Biochemist: The target is 4a-hydroxytetrahydrobiopterin dehydratase from Alphaproteobacteria: MNEKLLSYFLENNWEVRSDNKTALKVFKFKDFKCAFSWMILLAFVSENQNHHPEWKNVYNKIEVTLTTHDLGMLSERDVNLAKEMDKEFEKYIQKV

The starting nanobody, numbered sequentially, is: QVQLQESGGGLVMTGGSLRLSCAVSGRTDSIAFAAWFRQAPGKEREFVSGMLLETGYSYSADSVKDRFTISRDKTKNTVYLQMNSLKPEDTAVYYCAAIAKDKRFNSRRTESYDYWGQGTQVTVSS

Predicted complex (target, then binder):
Amino acid sequence: MNEKLLSYFLENNWEVRSDNKTALKVFKFKDFKCAFSWMILLAFVSENQNHHPEWKNVYNKIEVTLTTHDLGMLSERDVNLAKEMDKEFEKYIQKV
Amino acid sequence: QVQLQESGGGLVMTGGSLRLSCAVSGRTDSIAFAAWFRQAPGKEREFVSGMLLETGYSYSADSVKDRFTISRDKTKNTVYLQMNSLKPEDTAVYYCAAIAKDKRFNSRRTESYDYWGQGTQVTVSS
């Protein structure tokens, strides 16, 4: 049950809690333009999924926290959004 | 308090197998996640394999995922690492580590781990 929700986060470098309440990841970009463009893209993704992150941007870093507020814990919606965040982020680091 | 003690290390030929044990004592019900790390000379400790103790969900680093398996014996409070098809690059000190319940953690980062064993040497020779 909850093990499937945590498996994605554990394997993809997210910080988790054993009680399944939240998952957190810091995305670091080359510069502010990259960070903000990724954030804009994911804002559109979040709106399309009707599921929105808690997040903040400081220059080239975006800290994201995922949870499903009406449940007080993680849900499949958080996994679906995390997958898109990681997928789009890979495009920014693919050049190595 | 939780104490971890590794055993089972030693010398093995390329292609061989070893099973490491990590005896867990003290407040063993206060642990959420257990893992194995390794450190080769001149390198940083790296994640090898880990397990959520409540559910038994486990995974291994890509470099070893087809060869190394973490497991647990609840009745003995012991965590194992089965290492098969060993290669010279697997030579390292292997550490057992654990994360307490009710905190946020990234299982791949050493900073997340509250408890560490003293390590056991594994040497894989040609």

Structural biologist: All structures and binding effects here are computed, not measured, and could be mistaken.

Biochemist: Do I31V and Y59F make a better binder?

Structural biologist: No, they're predicted to be on par, so neither is kept. Binder position 31 makes no steady contact. In CDR2, F59 still lies against the target's helical L10 and E11, suggesting the lost hydroxyl bond to L10's backbone is dispensable.

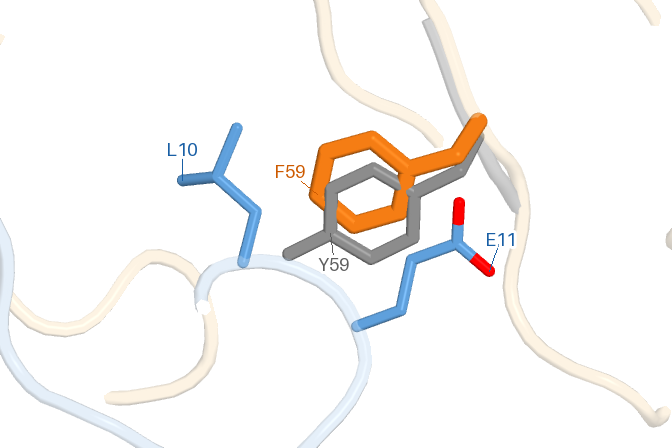
Y59F beside target L10 and E11, with the old side chain gray, the new orange and target residues blue. Dashes in these pictures mark polar contacts in a single prediction; the text counts only contacts that most of the models share.

Biochemist: Is binding preserved with Y59F, K103S and R108Y?

Structural biologist: Preserved and improved, in the prediction, making this the current lead. Both old CDR3 residues only grazed the target. Now S103 bonds backbone to backbone with target S18, while Y108 rests against target E11 and N13 and hydrogen-bonds to E11's backbone. Binder S107 also gains a bond to target L10's backbone. These added anchors probably help together.

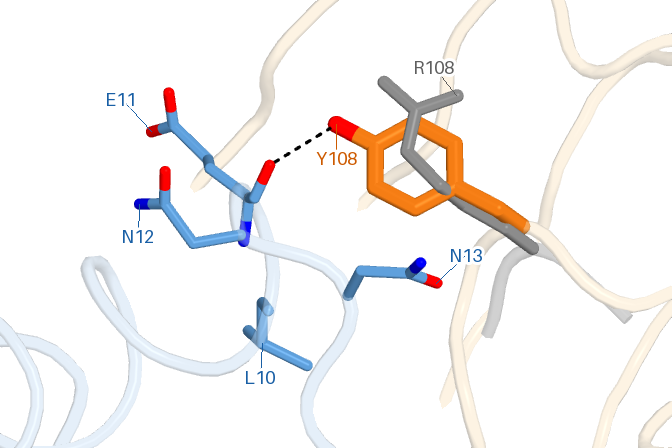
R108Y beside target L10, E11 and N13.

Biochemist: Do F59N, F105R and Y108F leave binding unchanged?

Structural biologist: No, predicted binding drops sharply, with no reliable pose. Binder F59 and F105 both covered target L10, and polar replacements probably suit that greasy side chain poorly. F108 also lacks tyrosine's hydroxyl.

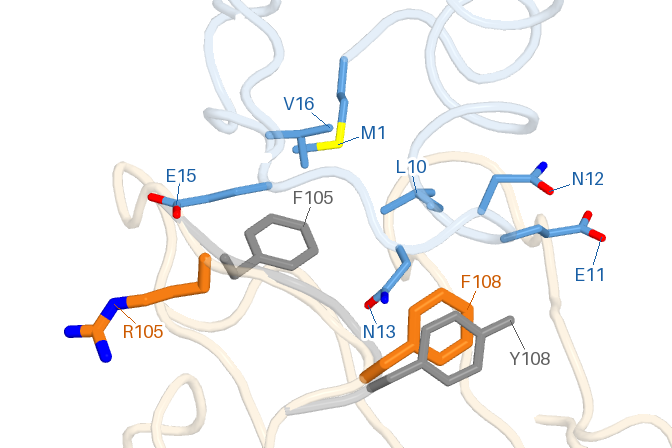
F105R and Y108F, overlaid on the lead's pose, near target L10, E11 and V16.

Biochemist: Is binding gained or reduced with Y57E, D102L and N106Q?

Structural biologist: Greatly reduced, the prediction says, and placement becomes uncertain. Binder Y57 lay against target E3 and S7 and hydrogen-bonded to E11, so glutamate there may be repelled. Longer Q106 might also disrupt N106's bonds to target N13.

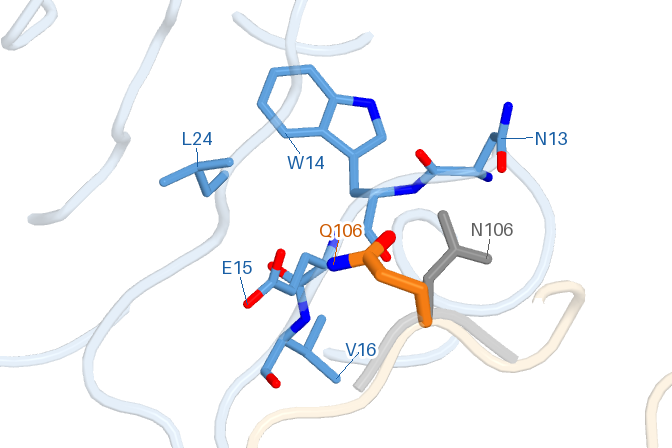
N106Q, overlaid on the lead's pose, near target N13 and E15.

Biochemist: Do T55N and Y57R improve on the current lead?

Structural biologist: No, the variant is predicted to bind far worse, without a dependable pose. Binder T55 hydrogen-bonded to target E3. Arginine at 57 complements the acidic helix, but charge may be no substitute for tyrosine's fit.

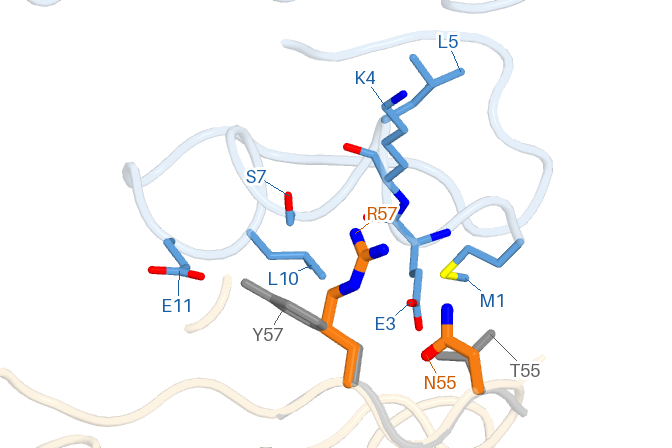
Y57R and T55N, overlaid on the lead's pose, near target E3, S7 and E11.

Biochemist: Does binding survive Y57F, R104Y and Y108R?

Structural biologist: No, predicted binding falls steeply and no convincing pose emerges. The edits remove the binder's Y57 hydroxyl, R104's salt bridge to target E15, and Y108's ring. Their effects can't be separated.

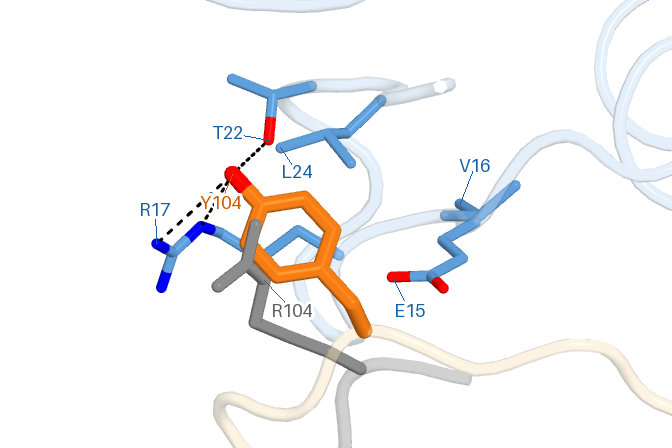
R104Y beside target E15 and R17.

Biochemist: Is binding unchanged by Y57Q and Y108Q?

Structural biologist: No, it's expected to go far down, with the pose unresolved. Both tyrosines bonded to target E11. Glutamine can hydrogen-bond too, but perhaps lacks the necessary reach and flat surface.

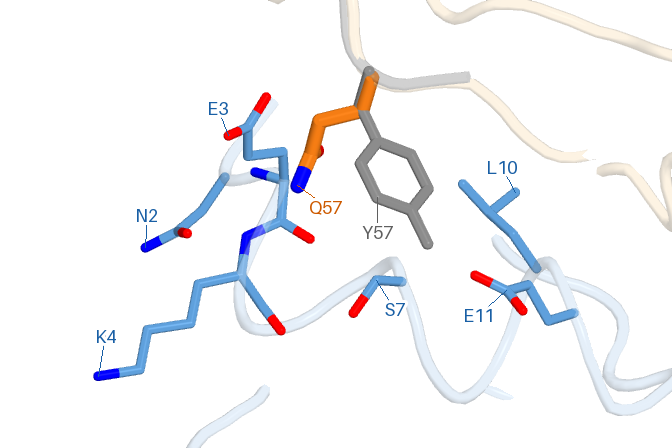
Y57Q, overlaid on the lead's pose, near target E3, S7 and E11.

Biochemist: Do Y57Q, R104G and Y108V bring a gain or a reduction?

Structural biologist: A large predicted reduction, again without a trustworthy pose. Both tyrosines go, and glycine gives up R104's contacts with target E15 and R17 while possibly loosening CDR3.

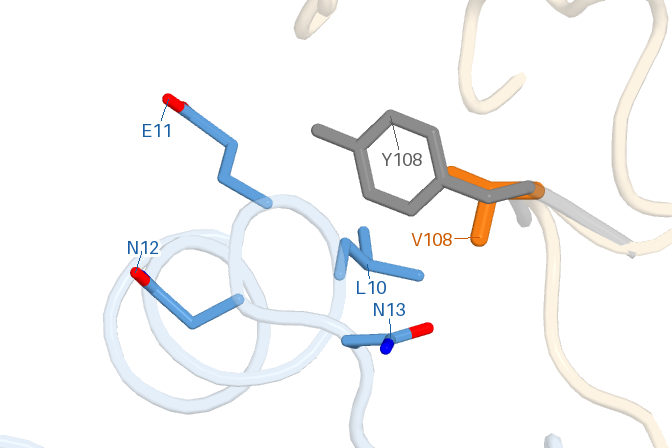
Y108V, overlaid on the lead's pose, near target E11 and N13.

Biochemist: Is the A32V, L53V and S58A variant a better binder?

Structural biologist: Yes, it's predicted to be better and becomes the current lead. In CDR1, V32 reaches target M1 and S18, where alanine made no steady contact. Binder positions 53 and 58 stay out of contact, and S103 adds a bond to target S18. The extra packing may contribute, and the gain comes despite losing R104's salt bridge.

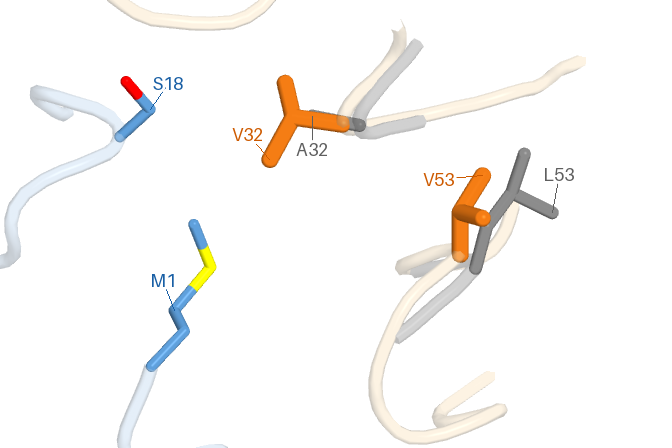
A32V and L53V with target M1 and S18.

Biochemist: Is binding retained with S107M and Y108K?

Structural biologist: No, it's much weaker in the model. M107 trades serine's bond to target L10's backbone for packing on L10 and E11, and K108 only brushes E11 and N13. Binder T55 and Y57 lose their hydrogen bonds too, suggesting the whole grip on the helix shifts.

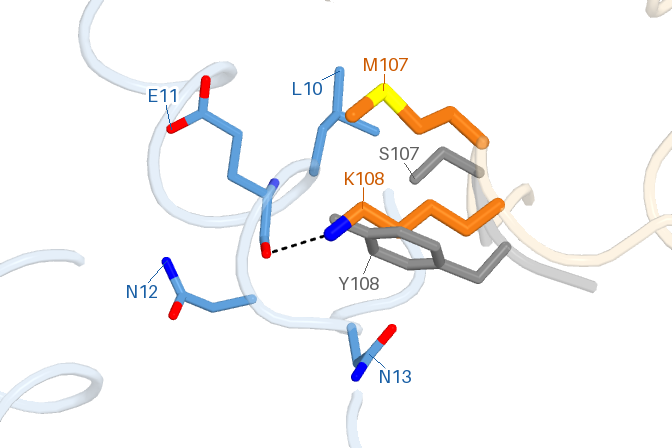
Y108K and S107M beside target L10, E11 and N13.

Biochemist: Do D102Y, S103E and F105Y leave binding as it is?

Structural biologist: No, predicted binding declines heavily. Y102 loses its hold on target S18, and E103 keeps only one of two bonds there. Y105 retains target L10 and V16 but leaves S18, so a weakened attachment at S18 is a plausible cause.

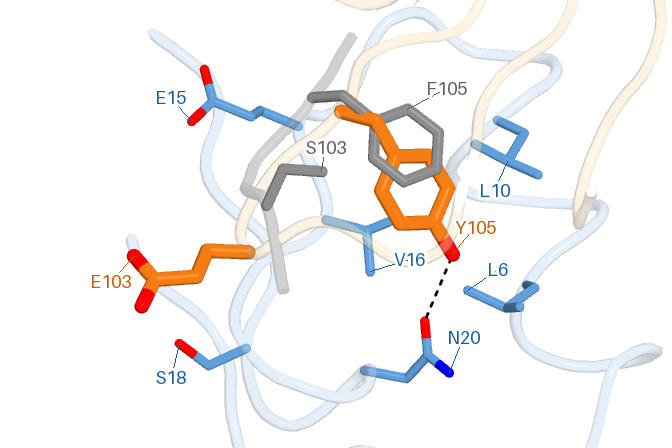
F105Y and S103E near target L10, V16 and S18.

Biochemist: Is binding gained or lost with E54N, Y57F and F105W?

Structural biologist: Much is lost, by prediction. N54 drops a faint contact with target M1, and F57 shifts toward target K4, losing the E11 bond. W105 still covers target L10 and V16, but binder S103 and Y108 each lose a hydrogen bond. Regaining R104's salt bridge apparently can't compensate.

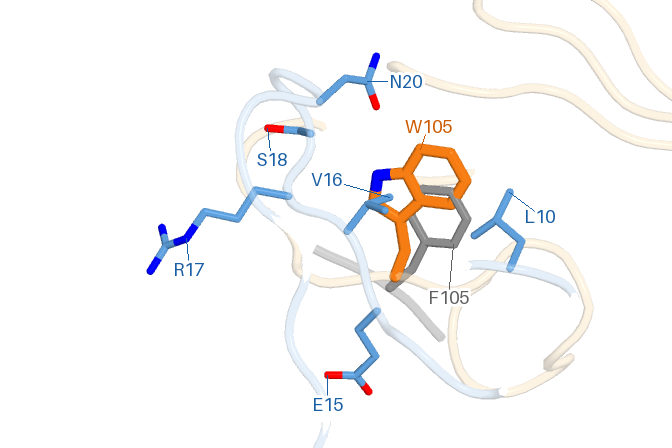
F105W near target L10, V16 and S18.

Biochemist: Do L52F and S103P give a better binder?

Structural biologist: No, a far poorer one is predicted, with no clear placement. Binder L52 nestled among target M1, E3 and L10, where a ring may be too bulky. Proline lacks an amide hydrogen and could upset backbone pairing with target S18.

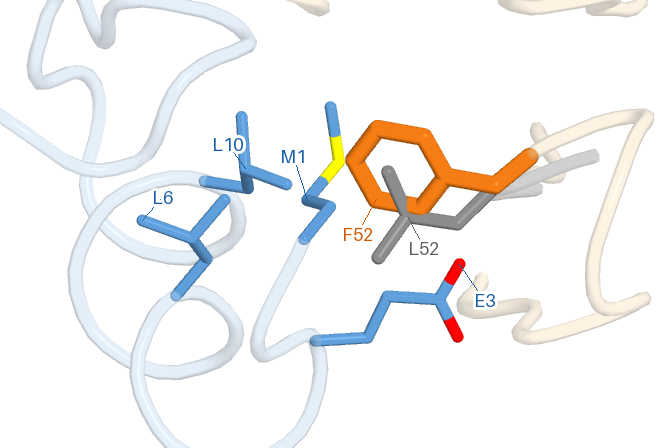
L52F beside target M1, E3 and L10.

Biochemist: Is binding preserved with I31V and T55S?

Structural biologist: Yes, and predicted to improve, so this becomes the current lead. V31 stays out of contact, and S55 touches and hydrogen-bonds to target E3 just as threonine did. Binder F105 loses contact with target S18. The contacts don't explain the gain.

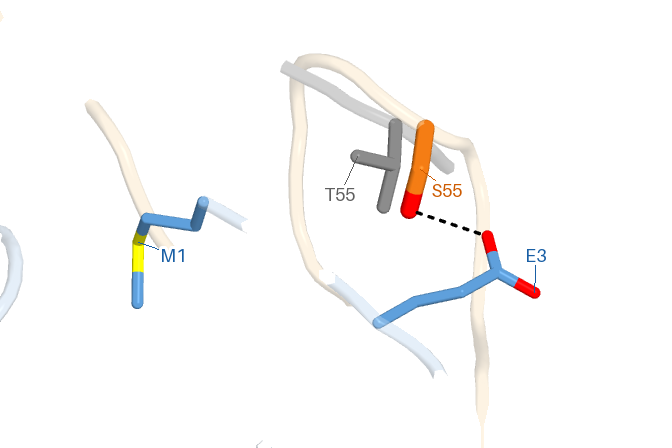
T55S beside target M1 and E3.

Biochemist: Does binding stay level with Y57H, F59Y and S107Q?

Structural biologist: No, modelled binding plunges and the pose is uncertain. Tyrosine at 59 was tolerated earlier, so suspicion falls on shorter H57, which may miss target E11, and bulkier Q107, where serine bonded to target L10's backbone.

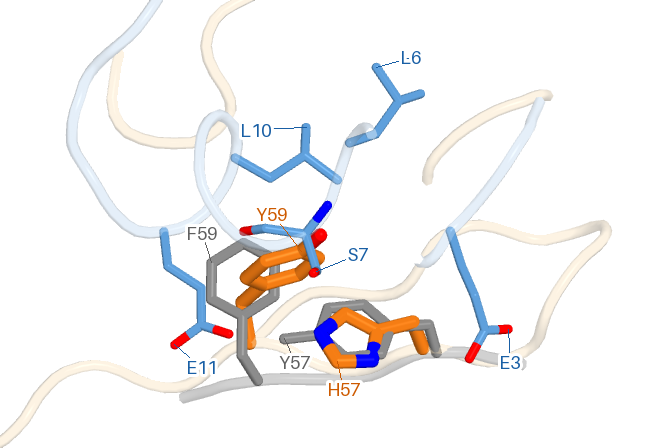
F59Y and Y57H, overlaid on the lead's pose, near target S7, L10 and E11.

Biochemist: Do V32L, F59I and S103D raise or reduce binding?

Structural biologist: They're predicted to reduce it drastically, leaving no credible pose. Leucine may crowd target M1, isoleucine removes the ring against target L10 and E11, and aspartate puts charge beside target S18. Any could contribute.

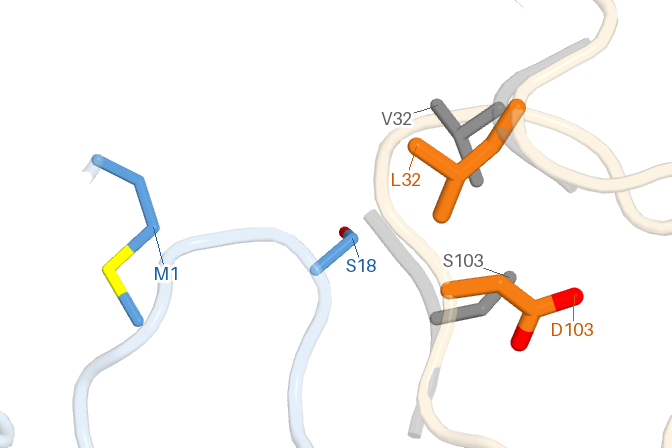
S103D and V32L near target M1 and S18.

Biochemist: Do K101R and S103L outdo the current lead?

Structural biologist: No, predicted binding is poorer. R101 loses lysine's glancing contact with target S18. L103 packs against target R17 and keeps the backbone pairing, but loses the second S18 bond, which may matter more.

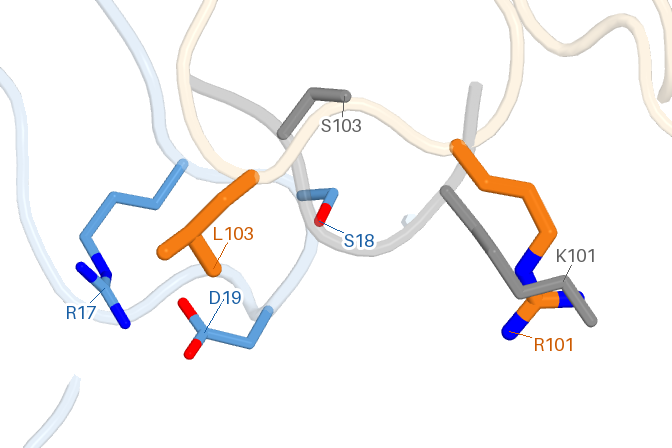
S103L and K101R near target R17 and S18.

Biochemist: Is binding maintained with Y57E and D102Q?

Structural biologist: No, it's predicted to be far weaker, with no settled pose. E57 again replaces the ring with an acid between target E3 and E11, while Q102 may disturb the binder's hold on target S18.

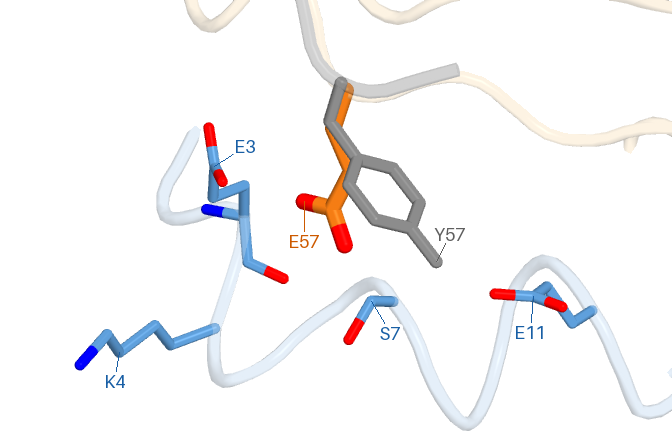
Y57E, overlaid on the lead's pose, near target E3, S7 and E11.

Biochemist: Do S55T, Y57R and F105V leave binding unchanged?

Structural biologist: No, computed binding falls a long way, without a reliable placement. Earlier leads carried T55, so the lost rings are likelier causes. Valine is probably too small to span target M1, L10 and V16 as F105 did.

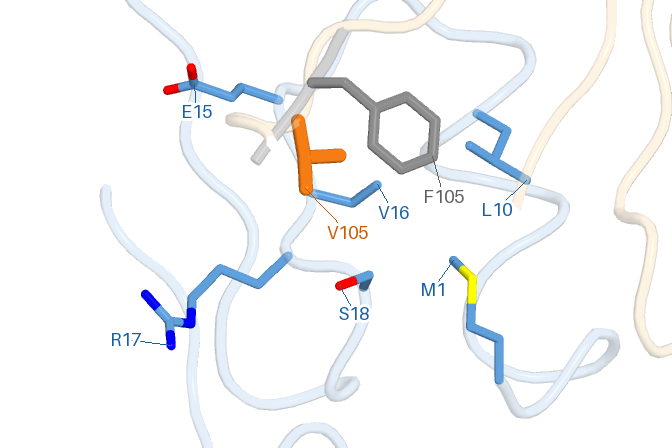
F105V, overlaid on the lead's pose, near target M1, L10 and V16.

Biochemist: Which design comes out best overall?

Structural biologist: The one carrying I31V, A32V, L53V, T55S, S58A, Y59F, K103S and R108Y. It has a confidently modelled interface and is predicted to bind far better than the start: QVQLQESGGGLVMTGGSLRLSCAVSGRTDSVVFAAWFRQAPGKEREFVSGMLVESGYAFSADSVKDRFTISRDKTKNTVYLQMNSLKPEDTAVYYCAAIAKDSRFNSYRTESYDYWGQGTQVTVSS

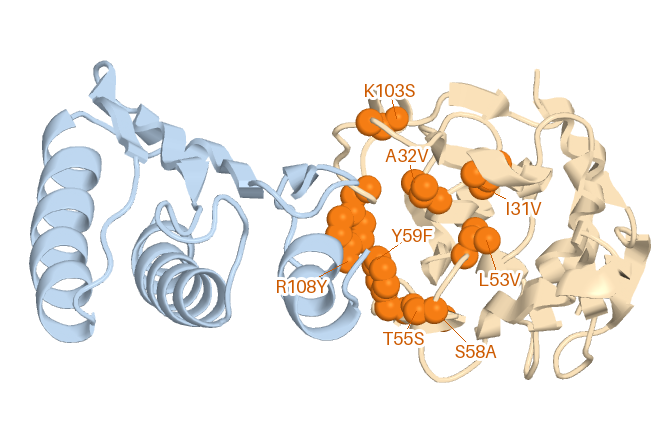
The final complex, target pale blue and binder pale orange, with side chains changed from the start as orange spheres.

Biochemist: What does this target want from a binder?

Structural biologist: The predictions favor hydrophobic cover over target M1, L10 and V16, shared among binder V32, L52, F59 and F105. They favor tyrosines at 57 and 108, both bonding to target E11, and small polar residues elsewhere: S55 for target E3, N106 for N13 and S107 for L10's backbone. CDR3 backbone bonds, from F105 to target V16 and from D102 and S103 to target S18, complete the interface, while R104's salt bridge looks dispensable.

They argue against replacing Y57, F105 or Y108, even with other aromatics, putting charge at 57, or enlarging S103 or S107. Since edits always came in groups, each single-position preference remains an inference.